# Reading a Binder Interface on a Flavin Reductase

The most distinctive residue of this site is a glutamate. It sits in an exposed loop, directly after a proline and a tyrosine and directly before a lysine and a tryptophan, so an acidic group, a basic group and greasy surfaces lie within a few residues of each other. The target is the reductase component of p-hydroxyphenylacetate 3-hydroxylase from Alphaproteobacteria, and the binder is a 66-residue minibinder. Structures and outcomes alike are computed here; nobody has measured binding.

Target sequence: MSFDSEKYRQALGRFATGVTIVTGLTAEDQPVGVTVNAFASVSLDPPLVLICLANDTGSLEAFTKGDRFAVNILENNQRELSESFAGPRDHKFKNQPYEKWDSDCPILPGCLVNLECTRINVMEGGDHVIVLGRVDRIERAADGQPLLYFKSAYGRLGDD

Starting binder sequence: GISAADLFNALGPSSPYDFRDAFFAIIRAALEQIDEEGEYDFSMSFDYRDENGEIQSFRSRFRAQK

In silico complex, binder last:
């Protein structure tokens, strides 16, 4: 045991992030989604991003086996949406309309940015998988502020 | 209730993405009036004039589960 897992988690929490909901489809074409803050841009040309999903994610196969997924980067007033897609929950899409672009992967409303992606690769990362995606379509809000995550709590940008 | 056509006419097409957000409001209102559980499809389509003065079409599909 190299160090305490709580100490490690707290250290990593000092790295402020945005918040996303990654969305996809099961093999039966049913919508899935899960709140993720482990998102990074990888490349500009080609346009690549990655997400990291815990191995025990309930809808994991939608992202490791499905052809397409979407990344929905949340706007600062979307904390409730983030919470509703966090963890293993039933009926995440009940009374939650979404748009469909070139695929049927859910594109969630009110987001700061939506990315529609093609899955390029899946890599092992200890207790997570890393899913690399090529960004095929982007839409962004004309204005808005990000929902942030810092020290295991939601936050927002300051005014100054 | 409010139909998609009514909202489209009231707001006018100043930006397709502004109208997209308004359409989500219509869908949410429609879902509140629906009692039966199920999956519902919605669509929106209109033409608009872009920054360059060119006529463009906005078309999109939406899905919701009650």

The glutamate is the target's Glu99, in the run Pro97-Tyr98-Glu99-Lys100-Trp101. Close by lie the target's Pro109, Glu139 and Ala141. The starting binder meets this surface with helix 2 and strand 2. On the helix, its Arg20 forms a salt bridge with Glu99, and its Ile27 rests against Pro97. The strand runs along the loop, pairing backbone to backbone with Asn95, Tyr98 and Lys100. This design is the first baseline; each mutant below is compared with the best design so far.

## The loop from Pro97 to Pro109

The first mutant combines p.Phe24Tyr on helix 2 with p.Phe62Trp on strand 2. In the baseline, Phe24 lies against the target's Pro97, Tyr98, Glu99 and Pro109, while Phe62 touches only Glu99. Assessed computationally, the pair outperforms the baseline and becomes the new one. Trp62 now covers Pro97, Tyr98, Glu99 and Pro109, and Tyr24 keeps the two prolines. The binder's Arg61 loses a salt bridge with Asp104, and Ser60 loses its packing on Glu99. The larger aromatic surface of tryptophan may help, but the two mutations are not separated.

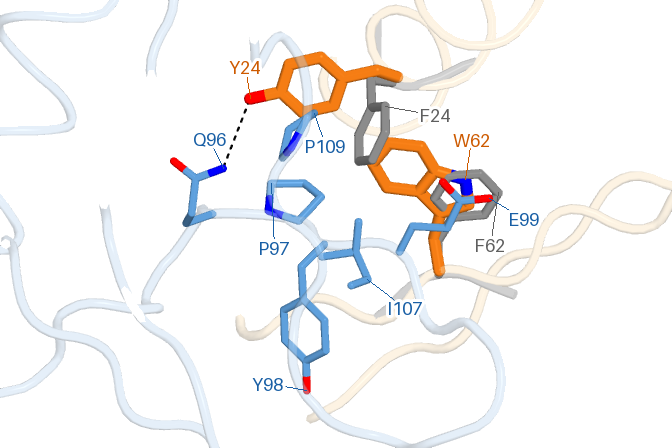
Close-up of p.Phe24Tyr and p.Phe62Trp near the target's Pro97, Tyr98, Glu99 and Pro109, with the old side chains gray, the new ones orange and the target's residues blue. The close-ups each come from a single predicted structure, whose polar contacts are dashed; only those that persist from model to model count as bonds in the text.

The next mutant carries p.Asp21Asn, also on helix 2. Asp21 makes no steady contact with the target. The short version for p.Asp21Asn: likely better binding, and the mutation is kept. Asn21 makes no steady contact either, though the binder's Tyr17 now packs on Ala141 and Arg20 on Glu99. Removing a negative charge from a binder that faces acidic target residues may be favorable, but the contacts do not prove it.

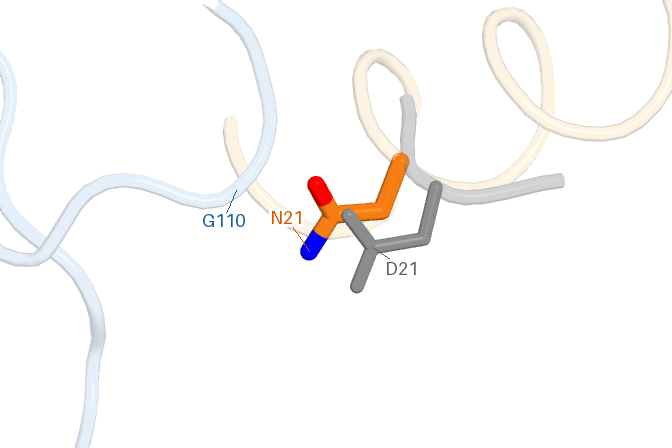
Close-up of p.Asp21Asn, with the target's Gly110.

Positions 24 and 62 change again in a mutant with p.Tyr24Met and p.Trp62Phe. Before the change, Tyr24 touches Pro97 and Pro109, and Trp62 spans both prolines plus Tyr98 and Glu99. It is this pair whose consequences for binding are reported here: binding is predicted to worsen greatly, so the baseline stands. Met24 reaches Pro97, Tyr98 and Pro109, but Phe62 touches only Glu99. Several contacts appear elsewhere, including a salt bridge from the binder's Arg20 to Glu139, yet they do not rescue the prediction. The reduced aromatic coverage at 62 may contribute, though the mutations came together.

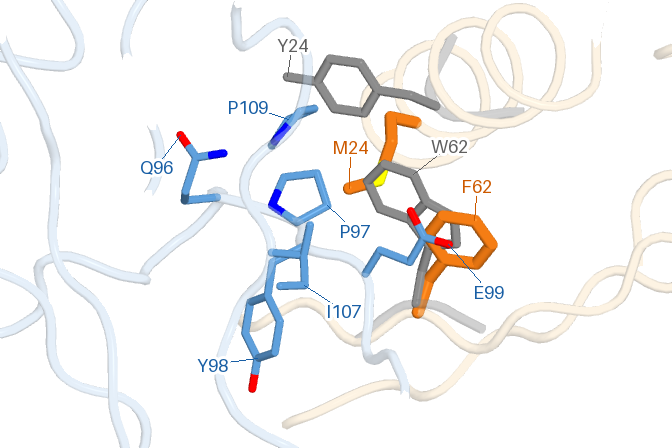
Close-up of p.Tyr24Met and p.Trp62Phe, with the target's Pro97, Tyr98, Glu99 and Pro109.

## The acidic patch at Glu99 and Glu139

Attention moves to the binder's Arg20 with p.Arg20Tyr. The arginine packs on the target's Glu99 and forms a salt bridge with it. Flagging p.Arg20Tyr — probably much looser than the baseline, by prediction, and not kept. Tyr20 still packs on Glu99 and hydrogen-bonds to it. What it lacks is a positive charge, which is the likely reason a neutral side chain fares poorly against this glutamate.

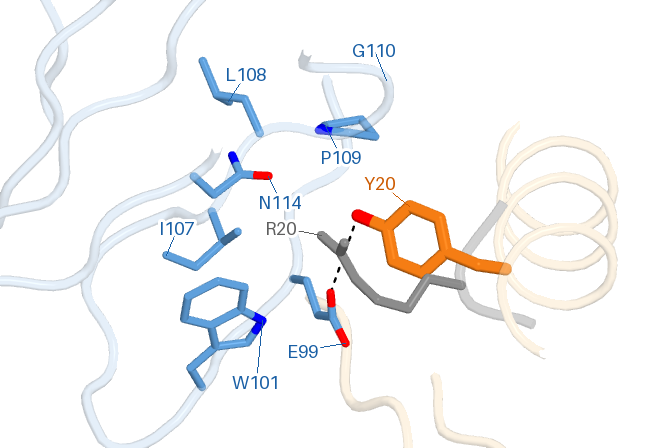
Close-up of p.Arg20Tyr, with the target's Glu99, Ile107, Pro109 and Asn114.

On strand 2, p.Phe58Arg replaces an aromatic residue that has no steady contact with the target. Assessed by the same predictions, this mutant outperforms the baseline and takes its place. Arg58 forms salt bridges with Glu99 and Glu139, although it also sits near the like-charged Arg137. The binder's Arg20 gains a salt bridge with Glu139 as well. Opposite charges probably account for the gain.

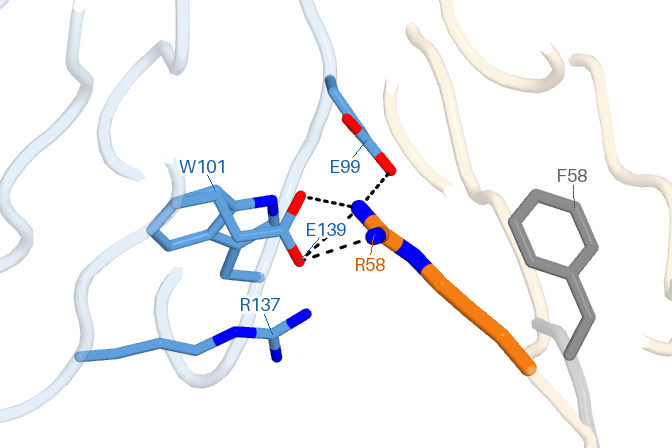
Close-up of p.Phe58Arg, with the target's Glu99, Arg137 and Glu139.

## Helix 1 and the end of the chain

Helix 1 supplies p.Phe8Ala. Phe8 has no steady contact with the target. The short version for p.Phe8Ala: likely no change, and the baseline keeps Phe8. Ala8 makes no steady contact either, which fits a position away from the interface.

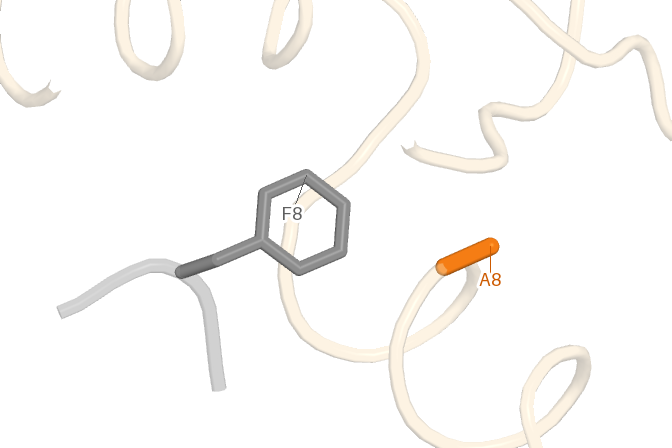
Close-up of p.Phe8Ala, where no target residue is close enough to be drawn.

At the binder's last residue comes p.Lys66Asp. Lys66 only grazes the target's Lys94 and Asn95. It is p.Lys66Asp whose consequences for binding are reported here: binding is predicted to worsen greatly, and the baseline is unchanged. The modelled position of this mutant is too uncertain for its new contacts to be read. The old contacts do not explain the size of the drop, since an acidic residue near Lys94 might have seemed harmless.

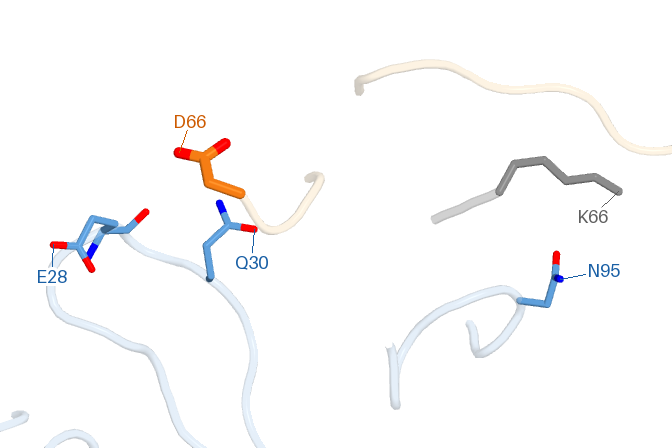
Close-up of p.Lys66Asp, with the target's Gln30 and Asn95.

## Helix 2 and strand 2 together

Three aromatic replacements arrive at once: p.Tyr24Phe, p.Arg58Phe and p.Trp62Phe. In the baseline, Tyr24 touches the two prolines, Arg58 holds Glu99 and Glu139, and Trp62 covers Pro97 through Glu99 and also Pro109. Flagging this trio — probably far looser than the baseline, as modelled, and set aside. Phe24 widens its contact to Tyr98 and Glu99, but Phe58 touches nothing steadily and Phe62 loses both prolines. The binder's Arg20 also loses its salt bridge with Glu139. Losing the positive charge at 58 is a plausible part of the cause, but no single mutation can be blamed.

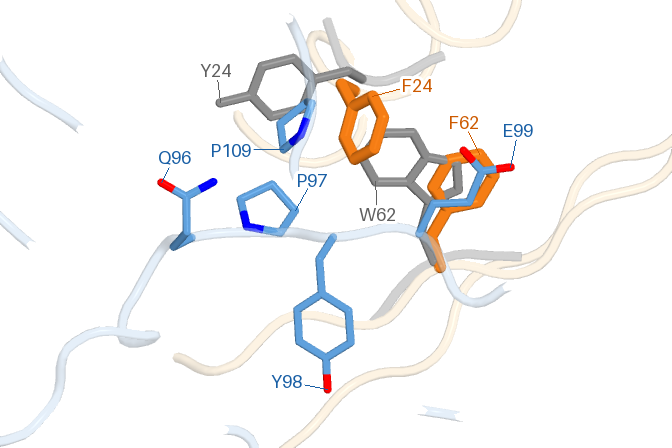
Close-up of p.Tyr24Phe and p.Trp62Phe, with the target's Pro97, Tyr98, Glu99 and Pro109.

Another triple mutant stays on helix 2: p.Tyr17Val, p.Tyr24Asn and p.Arg28Lys. Tyr17 packs on the target's Ala141, Tyr24 on Pro97 and Pro109, and Arg28 makes only slight contact with Pro97. Assessed in silico, the triple outperforms the baseline and replaces it. Val17 keeps Ala141, Asn24 keeps only Pro109, and Lys28 now packs on Pro97. Nearby, the side chain of the binder's Asn21 hydrogen-bonds to the backbone of Gly110, and Arg20 shifts toward Ile107 and Pro109 while losing its hydrogen bond to Asn114. With contacts both won and lost, the picture does not show which mutation helps.

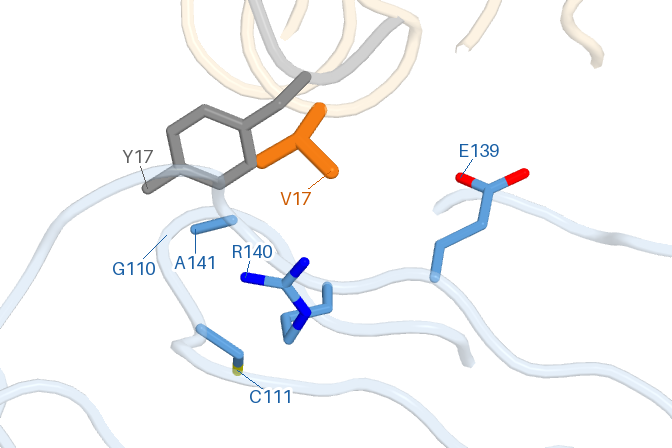
Close-up of p.Tyr17Val, with the target's Gly110, Glu139 and Ala141.

Position 17 is then tested alone with p.Val17Phe. Val17 packs on the target's Ala141. The short version for p.Val17Phe: likely worse binding, so valine remains. Phe17 touches both Gly110 and Ala141, but the binder's Arg20 loses its salt bridge with Glu139 and its packing on Ile107 and Pro109, while gaining hydrogen bonds to Asn114 and the backbone of Leu108. The bulkier ring may disturb this neighboring arginine.

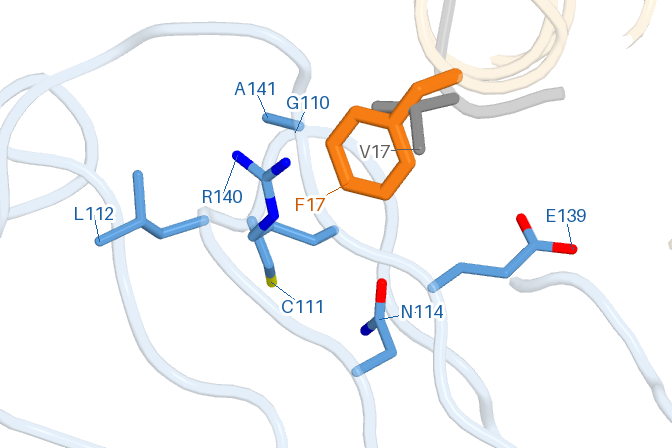
Close-up of p.Val17Phe, with the target's Gly110, Asn114, Glu139 and Ala141.

The next mutant joins p.Arg20Phe to p.Trp62Phe. Arg20 forms salt bridges with Glu99 and Glu139 and packs on Ile107 and Pro109; Trp62 covers Pro97, Tyr98, Glu99 and Pro109. It is this pair whose consequences for binding are reported here: binding is predicted to worsen greatly, and neither mutation is kept. The model does not place the mutant reliably, so no new contacts can be described. The missing positive charge at 20 is a likely contributor, as it is for Tyr20, but the pair does not isolate it.

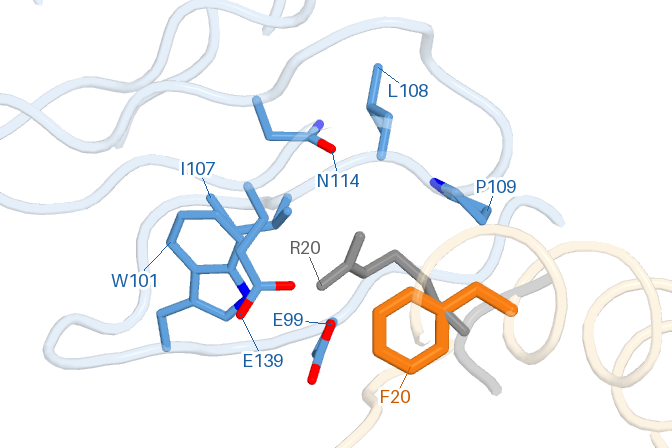
Close-up of p.Arg20Phe, with the target's Glu99, Ile107, Pro109 and Glu139.

## Strand 1 and the length of strand 2

Strand 1 contributes p.Phe46Tyr, at a position with no steady target contact. Flagging p.Phe46Tyr — probably indistinguishable from the baseline, by prediction, and Phe46 stays. Tyr46 does not touch the target steadily either, so a small effect is unsurprising.

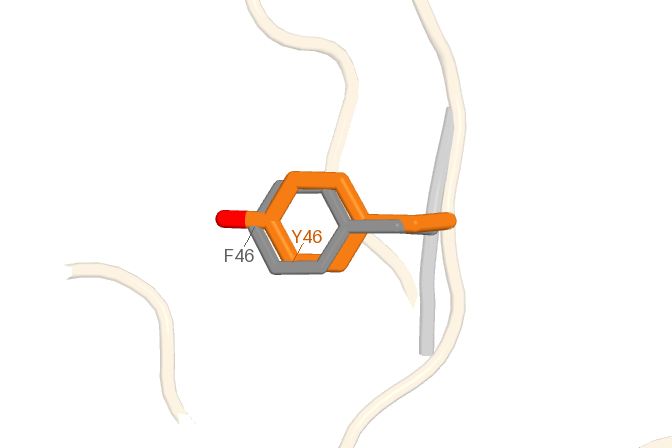
Close-up of p.Phe46Tyr, where no target residue is close enough to be drawn.

Back on strand 2, p.Trp62Tyr changes the tryptophan on its own. Trp62 packs on Pro97, Tyr98, Glu99 and Pro109. Assessed by prediction, the mutant underperforms the baseline by a wide margin and is dropped. Tyr62 keeps Tyr98 and Glu99 but loses both prolines. The binder's Asn24 picks up Pro97, and its Asp41 forms a salt bridge with Lys100, without making up the difference. Lost packing on the prolines is the likely reason.

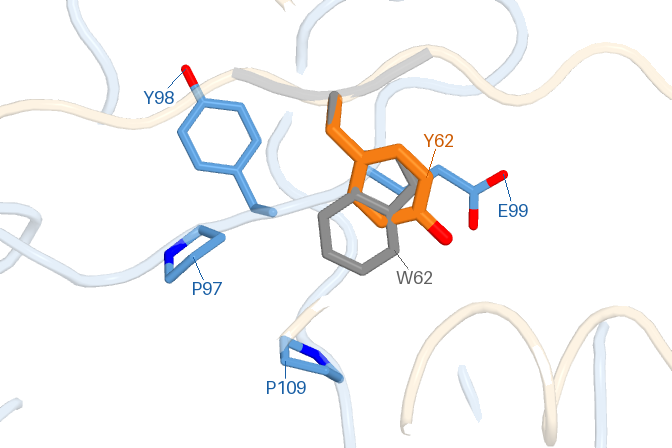
Close-up of p.Trp62Tyr, with the target's Pro97, Tyr98, Glu99 and Pro109.

The same tryptophan is also replaced in p.Trp62Phe, this time with no companion mutation. The starting contacts are again the two prolines, Tyr98 and Glu99. The short version for p.Trp62Phe: likely no change, and the baseline retains tryptophan. Phe62 keeps Pro97, Tyr98 and Glu99, giving up only Pro109. Retaining Pro97 may be why this nonpolar ring is tolerated here.

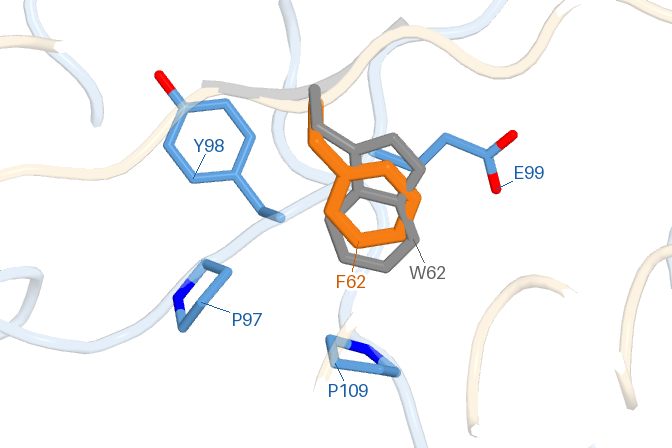
Close-up of p.Trp62Phe, with the target's Pro97, Tyr98, Glu99 and Pro109.

Next comes p.Arg58Gln. Arg58 forms salt bridges with Glu99 and Glu139 while sitting near Arg137. It is p.Arg58Gln whose consequences for binding are reported here: binding is predicted to worsen greatly, and arginine stays. Gln58 makes only slight contact with Arg137. The binder's Arg20 now packs on Glu99 but leaves Ile107 and Pro109. Glutamine is polar but uncharged, so it cannot replace the salt bridges, the probable cause of the drop.

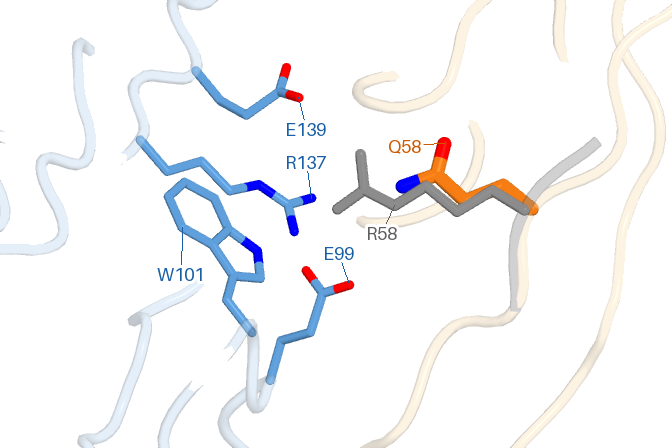
Close-up of p.Arg58Gln, with the target's Glu99, Arg137 and Glu139.

Further along the strand, p.Arg61Val alters a residue that packs on the target's Lys100 despite their like charges. Its backbone pairs with that of Lys100, and its side chain hydrogen-bonds to the backbone of Trp101. Flagging p.Arg61Val — probably looser than the baseline, as computed, and not adopted. Val61 keeps only the backbone pairing. Valine's side chain cannot form the hydrogen bond to Trp101, which probably outweighs any relief from the nearby lysine.

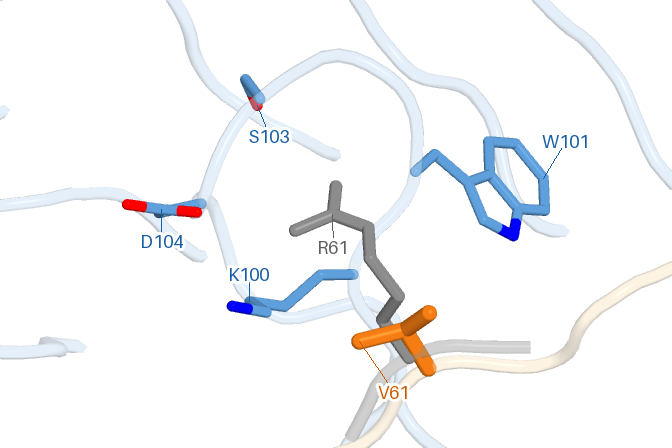
Close-up of p.Arg61Val, with the target's Lys100 and Trp101.

Near the strand's end, p.Gln65Leu changes a residue that packs on the target's Phe93 and pairs backbone to backbone with Asn95. Assessed in the model, the mutant underperforms the baseline, and glutamine is retained. Leu65 shows the same two contacts, so they do not explain the loss.

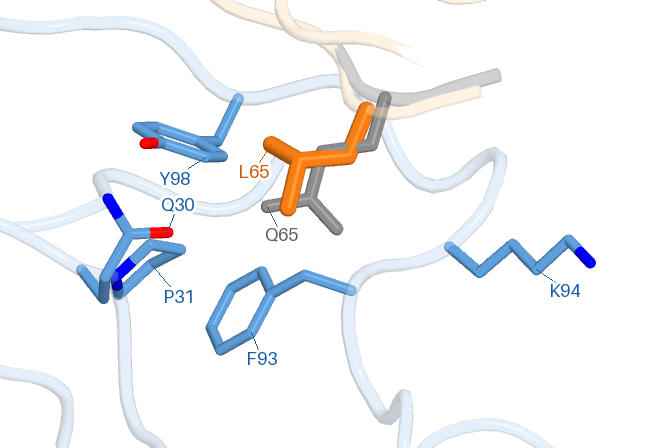
Close-up of p.Gln65Leu, with the target's Phe93.

The overall best is therefore the mutant that introduced Val17, Asn24 and Lys28, on top of the earlier Asn21, Arg58 and Trp62. It is predicted to be far better than the starting design.

Final binder sequence: GISAADLFNALGPSSPVDFRNAFNAIIKAALEQIDEEGEYDFSMSFDYRDENGEIQSRRSRWRAQK

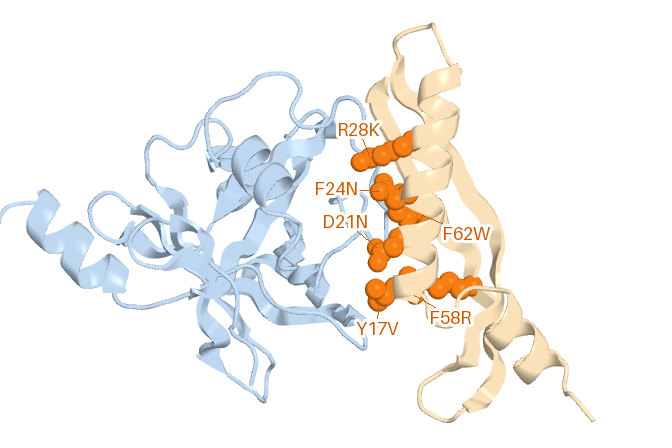
The whole final complex, with the target pale blue, the binder pale orange and the side chains that differ from the start shown as orange spheres.

## What this target wants from a binder

The predictions favor positive charge facing the target's Glu99 and Glu139. Arginine at binder position 58 has the clearest support: gaining it helps, and glutamine alone costs a great deal. Arginine at 20 is similar, since tyrosine alone fares far worse and phenylalanine does too, though alongside another mutation.

Position 62 calls for a broad, nonpolar aromatic that covers Pro97. Tryptophan does this, phenylalanine appears to suffice in the final context, and tyrosine is best avoided. Position 17 favors a small nonpolar residue against Ala141 over bulky phenylalanine. At 61, arginine is favored over valine; at 65, glutamine is favored over leucine, for reasons the contacts leave open. Asparagine at 21 is favored over aspartate.

Asparagine at 24 and lysine at 28 belong to a successful combination, so their separate value is unknown. Aspartate at the chain end is predicted to be costly, again without a clear explanation. Positions 8 and 46, away from the target, offer little to gain from the changes tried.